User: The target is a MarR family transcriptional regulator from Arthrobacter.

Target sequence: MEIAEGPDGTEFDRAIEVLEEQTSVLWRRERTTSHSLAKTVHPEMEPAAYGILTLLQREGSLRATDIAHSIGVGKPSVSRQLAGLERLGLVSRQLDPDDARSQRVVLTPLGKQQLTTAQTGRRTAFTDLMRSWKPEDVASLGSLIARLNSTYTKDTW

Starting binder sequence: SLKIYEEIMEDLKELAKMIREGASPEELVELVDEIIAKAEEAGDDELVDDLEEVKDDIQKGQEELANEMTQFLIFGVDLRIIRLRRSQ

Predicted complex (target, then binder):
Amino acid sequence: MEIAEGPDGTEFDRAIEVLEEQTSVLWRRERTTSHSLAKTVHPEMEPAAYGILTLLQREGSLRATDIAHSIGVGKPSVSRQLAGLERLGLVSRQLDPDDARSQRVVLTPLGKQQLTTAQTGRRTAFTDLMRSWKPEDVASLGSLIARLNSTYTKDTW
Amino acid sequence: SLKIYEEIMEDLKELAKMIREGASPEELVELVDEIIAKAEEAGDDELVDDLEEVKDDIQKGQEELANEMTQFLIFGVDLRIIRLRRSQ
Repeated sequence: MEIAEGPDGTEFDRAIEVLEEQTSVLWRRERTTSHSLAKTVHPEMEPAAYGILTLLQREGSLRATDIAHSIGVGKPSVSRQLAGLERLGLVSRQLDPDDARSQRVVLTPLGKQQLTTAQTGRRTAFTDLMRSWKPEDVASLGSLIARLNSTYTKDTW
Repeated sequence: SLKIYEEIMEDLKELAKMIREGASPEELVELVDEIIAKAEEAGDDELVDDLEEVKDDIQKGQEELANEMTQFLIFGVDLRIIRLRRSQ
């Protein structure tokens, strides 16, 4: 629905206000979902570690320092999280073929399987939620979110 | 007011930096409490609630969760600043 009030500046201000409100609602919903998905991957997994798994899924392998950089926390915190994930059998370390003094973290086959299972469940639930929407509206929302994401560069936290 | 939100933004970015650098929980909570005071001055109850959650995450050693919320708050405060600048 088009915002019908005021001068162009006022309409923009109202649109920004709506965006601010709705992104807050959306983020909270997604945070709750991510915490739930972590438990689906493994009941003992800490919610914060879910993001490390998805990062490794996208990148294949990463050094602990690269993970710390991407997640935005100190290396000691990442090392603790990785030790927990290793203990659960979800990640492993391997020697970096380009630098024998360093190691890369990868998902194990179990980690890949458990993560995919959780993501499939989320996709099914999301599909059911969106079933009443017109496909073009779903596509438009996805395109607008992608545009928003590309507008913001990742800060070096 | 616009000025208070600009100060909050600077503090949120410092908080993100301190989390990345592995600052102690005590140092992080001290900054979060300063930001909460500014959010209270701005009358932004939702931001206060969000910052209390950041504080709780820090105190529980859940620094990744604290950083995720901090990054989201930076995004949300940026939108508020954009709107306030256009209304002046």

All structures and binding effects here are computed predictions, not measurements.

Does R20K hurt or help binding to the target?

Reply: Neither, by prediction. In the binder's first helix, R20 rests against the target's G72, and lysine keeps that contact while also reaching H69. Either long, positive side chain seems to serve, and the starting design remains the best so far.

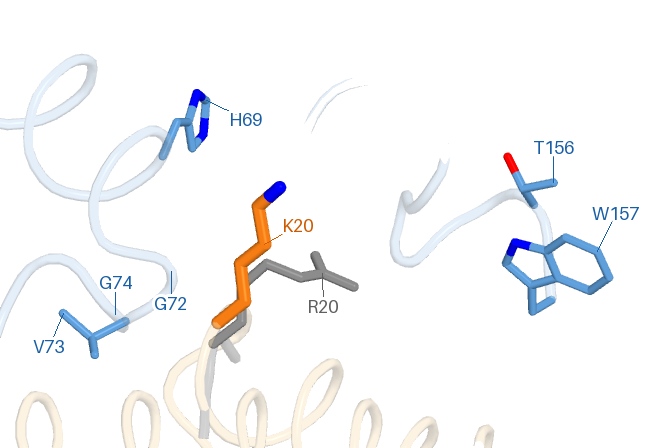
R20K near the target's H69, G72 and V73, with the old side chain gray, the new one orange and target residues blue. Here and below, any dashes link polar atoms that lie close in one sampled model; the description keeps to bonds found in a majority of the models.

User: In what direction, if any, would I74L move binding?

Reply: Upward, in the model. I74, in the binder's fourth helix, has no lasting contact with the target, whereas leucine lies against the target's W157. Moving the branch farther from the backbone probably helps it meet the aromatic ring, and leucine also suits helices better. I74L is carried forward.

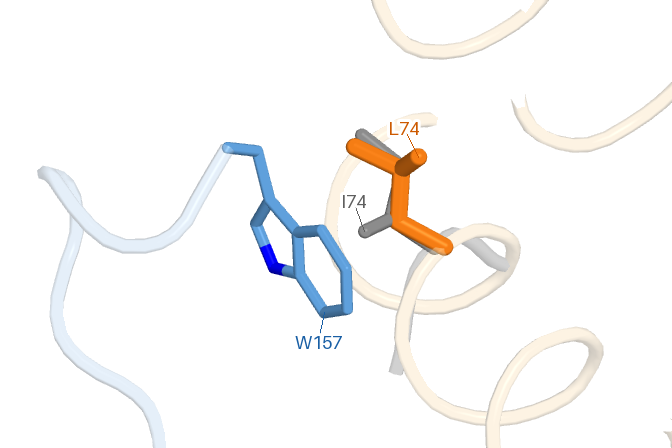
I74L beside the target's W157.

User: How would you characterise the binding outcome of E46Q?

Reply: Improved binding is predicted. In the binder's third helix, E46 only grazes the target's S24, and glutamine only grazes its R28. Such faint contacts do not explain the gain. E46Q joins I74L in the best design so far.

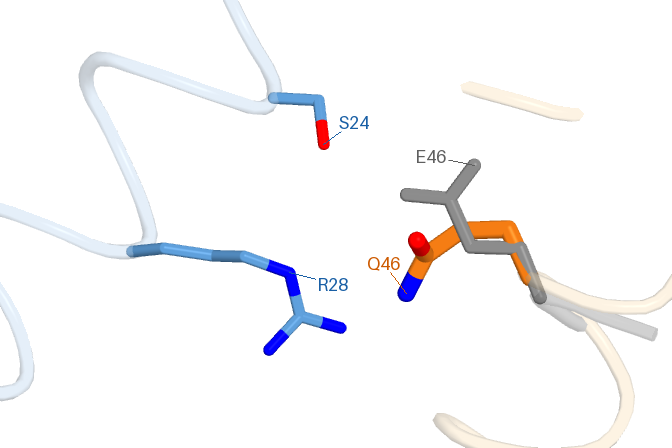
E46Q with the target's S24 and R28.

User: Does Q46E/N67K help or hurt?

Reply: It hurts predicted binding badly. Position 46 returns to glutamate and loses its light touch on the target's R28. In the fourth helix, lysine keeps N67's hydrogen bond to the backbone of the target's I71 and presses against I71, G72 and V73. Elsewhere, the binder's E64 loses the target's V73 and S77, and its M9 loses W157.

Undoing E46Q probably costs something, and the longer lysine may unsettle its neighbours, but its share is not isolated. Neither change is kept.

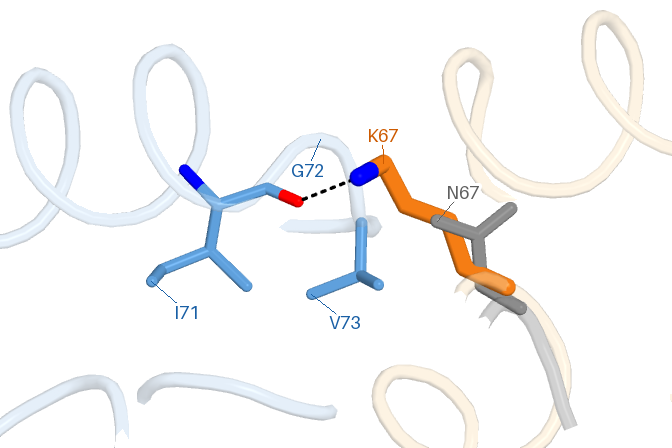
N67K against the target's I71, G72 and V73.

User: Which way, if at all, does R83K shift binding?

Reply: Downward, as computed. Near the end of the fourth helix, R83 lies against the target's I16 and E17. Lysine touches D13 and forms a salt bridge with E17, but leaves I16. Arginine's broad tip may cover this surface in a way that is worth more than an exposed charge pair. R83 stays.

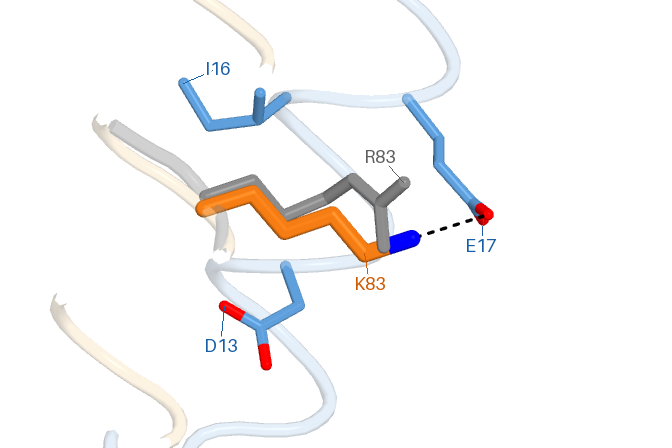
R83K with the target's D13, I16 and E17.

User: What is the binding outcome of N67E?

Reply: Predicted binding is about unchanged. Glutamate gives up the hydrogen bond to the target's I71 backbone and rests on G72 and V73, while the binder's M69 gains contact with the target's R31. The bond seems replaceable, perhaps because the new contacts compensate. The best design so far keeps N67.

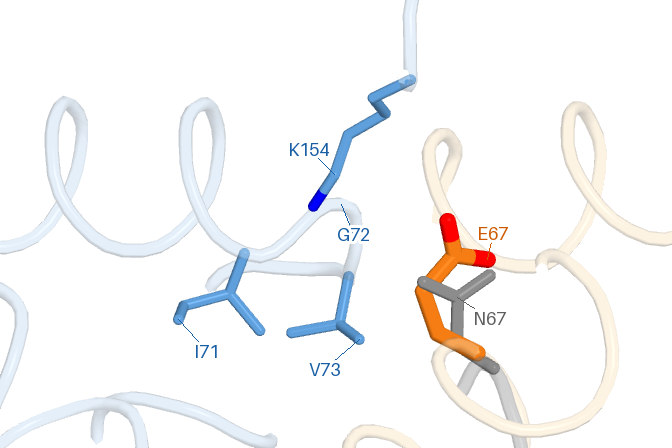
N67E near the target's I71, G72 and V73.

User: Is E63L/L65F a help or a hindrance?

Reply: A large hindrance, the prediction says. Both sit at the start of the fourth helix. Leucine loses E63's salt bridge with the target's R80 and touches V73 instead. Phenylalanine retains L65's contacts with the target's P47 and A48 and extends to R31 and H35. The lost charge pair, crowding by the ring, or both could be responsible. Both changes are dropped.

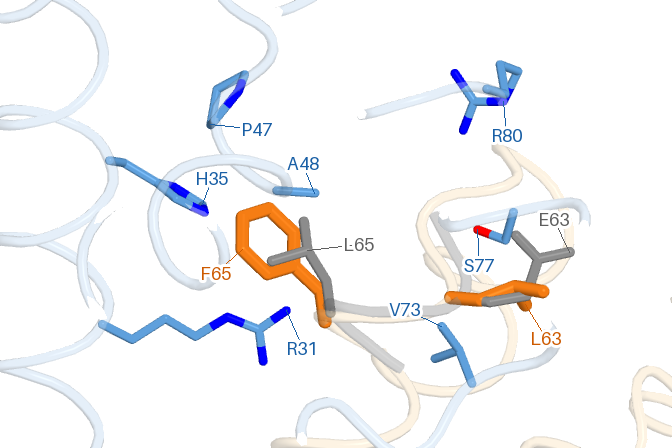
E63L/L65F among the target's R31, H35, P47, A48, V73 and R80.

User: Where, if anywhere, does L74V take binding?

Reply: Down, in the model. Valine loses leucine's contact with the target's W157, and the binder's M9 and D78 lose that tryptophan too. Like isoleucine, valine branches next to the backbone and fails to engage it, suggesting that leucine's shape holds a small cluster together. L74 stays.

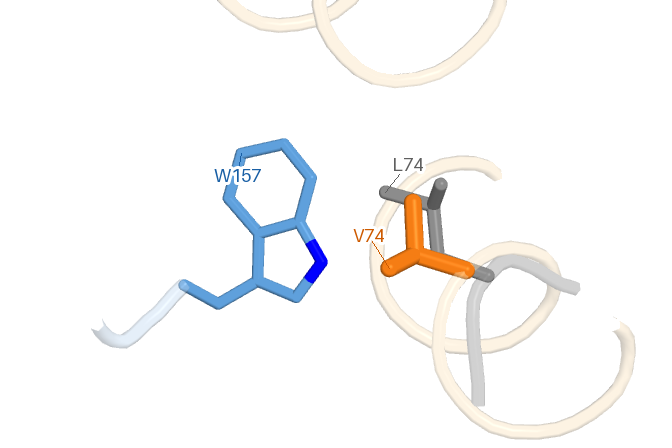
L74V beside the target's W157.

User: How does binding fare with L79V?

Reply: Impaired binding is expected. From the fourth helix, L79 spans the target's I16, L19 and E20, but valine reaches only E20. Other contacts rearrange, with gains at the target's R28, R31 and H35 and losses at W157 and Q81. The shorter side chain probably leaves a hydrophobic patch uncovered, so L79 is retained.

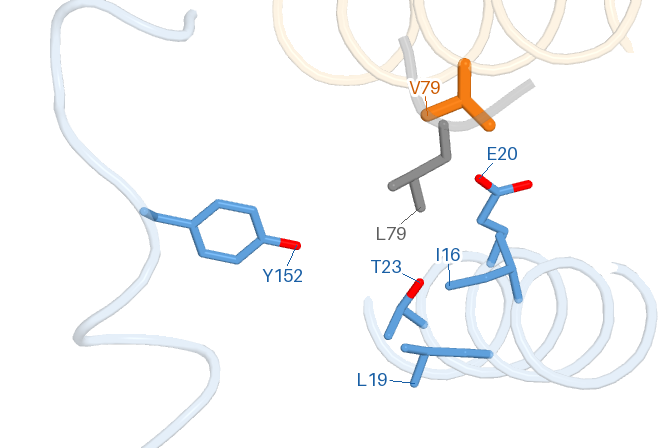
L79V facing the target's I16, L19 and E20.

User: Would F75M/S87H hurt or help?

Reply: It is predicted to hurt. In the fourth helix, F75 fits against the target's T23, L148 and Y152, and methionine keeps only Y152. At the helix's end, S87 has no stable partner, while histidine hydrogen-bonds to the target's D13. The binder's E64 also loses the target's Q81. Losing the ring plausibly outweighs the new bond, although the two effects cannot be separated. Neither change is adopted.

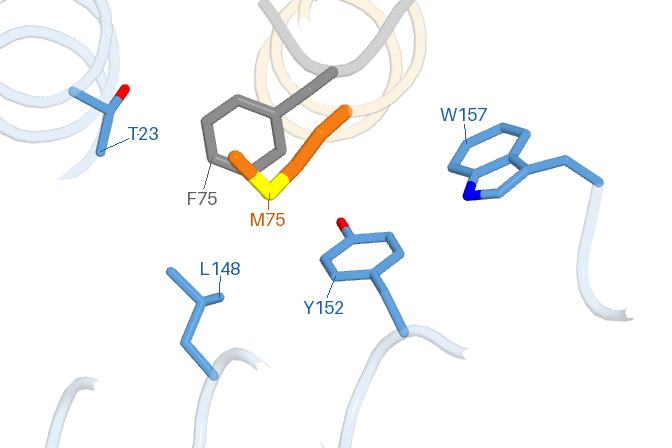
F75M with the target's T23, L148 and Y152.

User: In which direction, if any, does I19L move binding?

Reply: Upward, by prediction. In the first helix, both residues make a backbone-to-backbone hydrogen bond with the target's G74. Leucine loses isoleucine's contact with V73, and the binder's E64 loses the target's Q81, so the contacts do not account for the improvement. I19L joins E46Q and I74L.

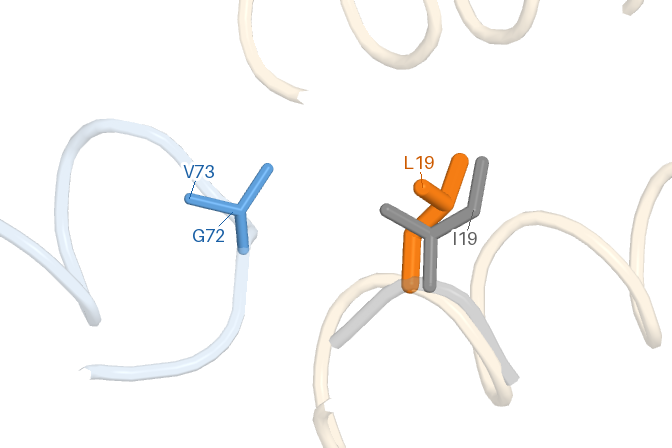
I19L near the target's G72 and V73.

User: How would you describe binding after E30A?

Reply: Essentially unchanged, as computed. This second-helix position makes no persistent target contact with either side chain. The binder's R83 picks up the target's D13 without evident benefit, and E30 stays.

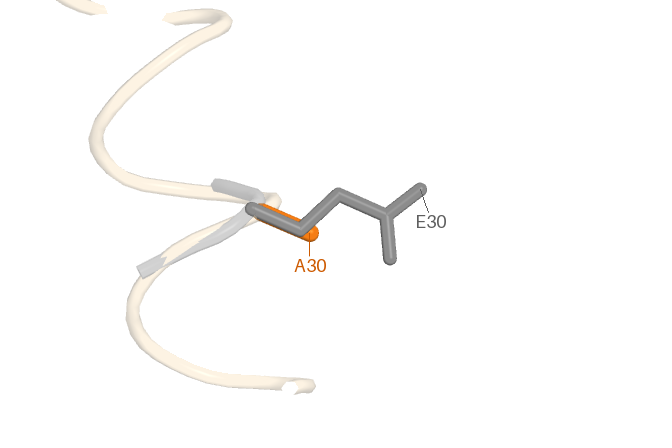
E30A, with no target residue close enough to draw.

User: Does E64P/R80K hurt binding or help it?

Reply: It helps, in the model. Proline keeps E64's contacts with the target's A48, I71 and V73 but loses the hydrogen bond to S77. The binder's neighbouring E63 takes up that bond, touches V73 and forms a salt bridge with the target's R80. At the binder's own position 80, lysine preserves the salt bridge with the target's E20 and also rests against it.

Proline is often comfortable in a helix's first turn and may position E63 well, but neither change can be credited alone. Both enter the best design so far.

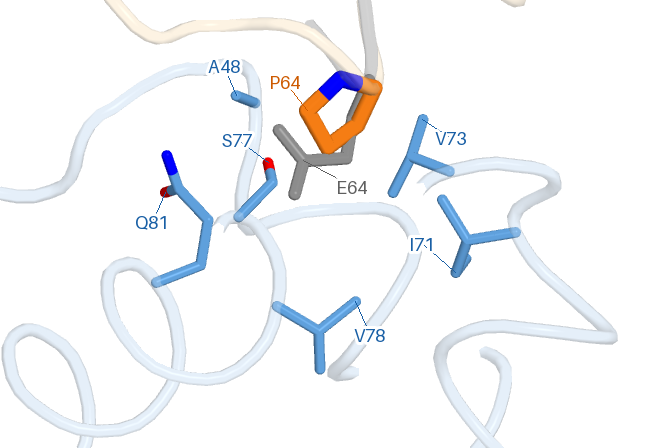
E64P among the target's A48, I71, V73 and S77.

User: Which way, if any, would D50E send binding?

Reply: Neither way: predicted binding stays about level. In the third helix, D50 forms a salt bridge with the target's R28, whereas glutamate merely brushes S24 and R28. The binder's Q46 also loses R28, while its F72 gains the target's T23. The bridge may be worth little, or its loss may be offset. D50 is kept.

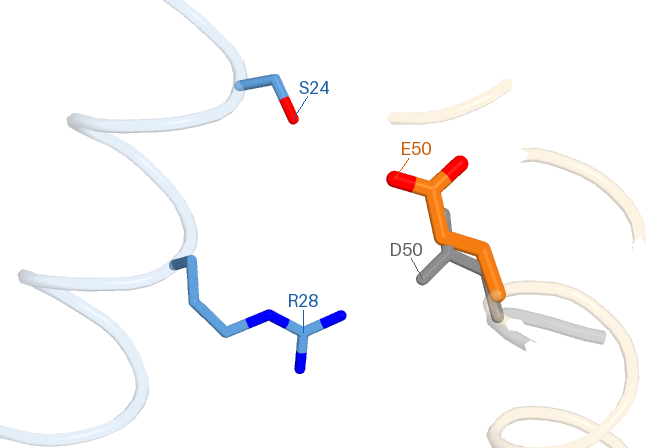
D50E with the target's S24 and R28.

User: What outcome does E63I have for binding?

Reply: Impaired binding is predicted. Isoleucine still touches the target's V73 and S77, but cannot make glutamate's hydrogen bond to S77 or salt bridge with R80. The binder's N67 also slides from the target's G72 to V73. Together with E63L/L65F, this suggests that hydrophobic contact cannot replace the polar interactions here. E63 stays.

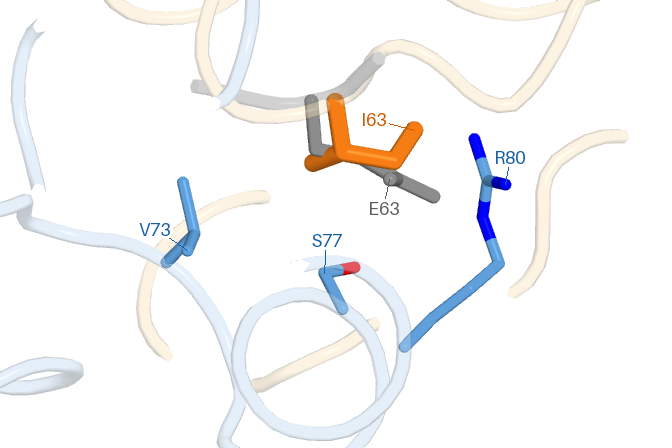
E63I facing the target's V73, S77 and R80.

User: Which design is best overall, and what does this target want from a binder?

Reply: The best carries I19L/E46Q/E64P/I74L/R80K. It is predicted to bind far better than the start, and its interface is modelled with confidence.

Final binder sequence: SLKIYEEIMEDLKELAKMLREGASPEELVELVDEIIAKAEEAGDDQLVDDLEEVKDDIQKGQEPLANEMTQFLLFGVDLKIIRLRRSQ

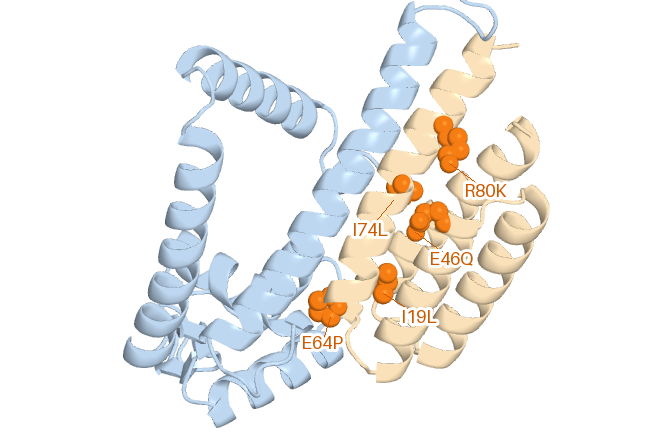
The whole final complex, with the target pale blue, the binder pale orange and side chains that differ from the start as orange spheres.

The predictions favor a hydrophobic face along the binder's fourth helix: leucine at 74 for the target's W157, leucine at 79 for its I16 and L19, and probably phenylalanine at 75 for its T23, L148 and Y152. Charged residues flank that face, with glutamate at 63 for the target's S77 and R80, and arginine at 83 near its D13 and E17. The binder's P64 and K80 are favored as a pair, and its L19 and Q46 for reasons the contacts leave unclear. Acidic residues on the third helix meet the target's R28 and R31, and binder positions 20, 30, 50 and 67 each tolerate at least one substitute.

The predictions argue against valine at 74 or 79, isoleucine at 74, a hydrophobic residue at 63 and lysine at 83. Lysine at 67 and phenylalanine at 65 are suspect, though each appears only alongside another change. On this target, extra contacts seem to matter less than matching each site's shape and charge.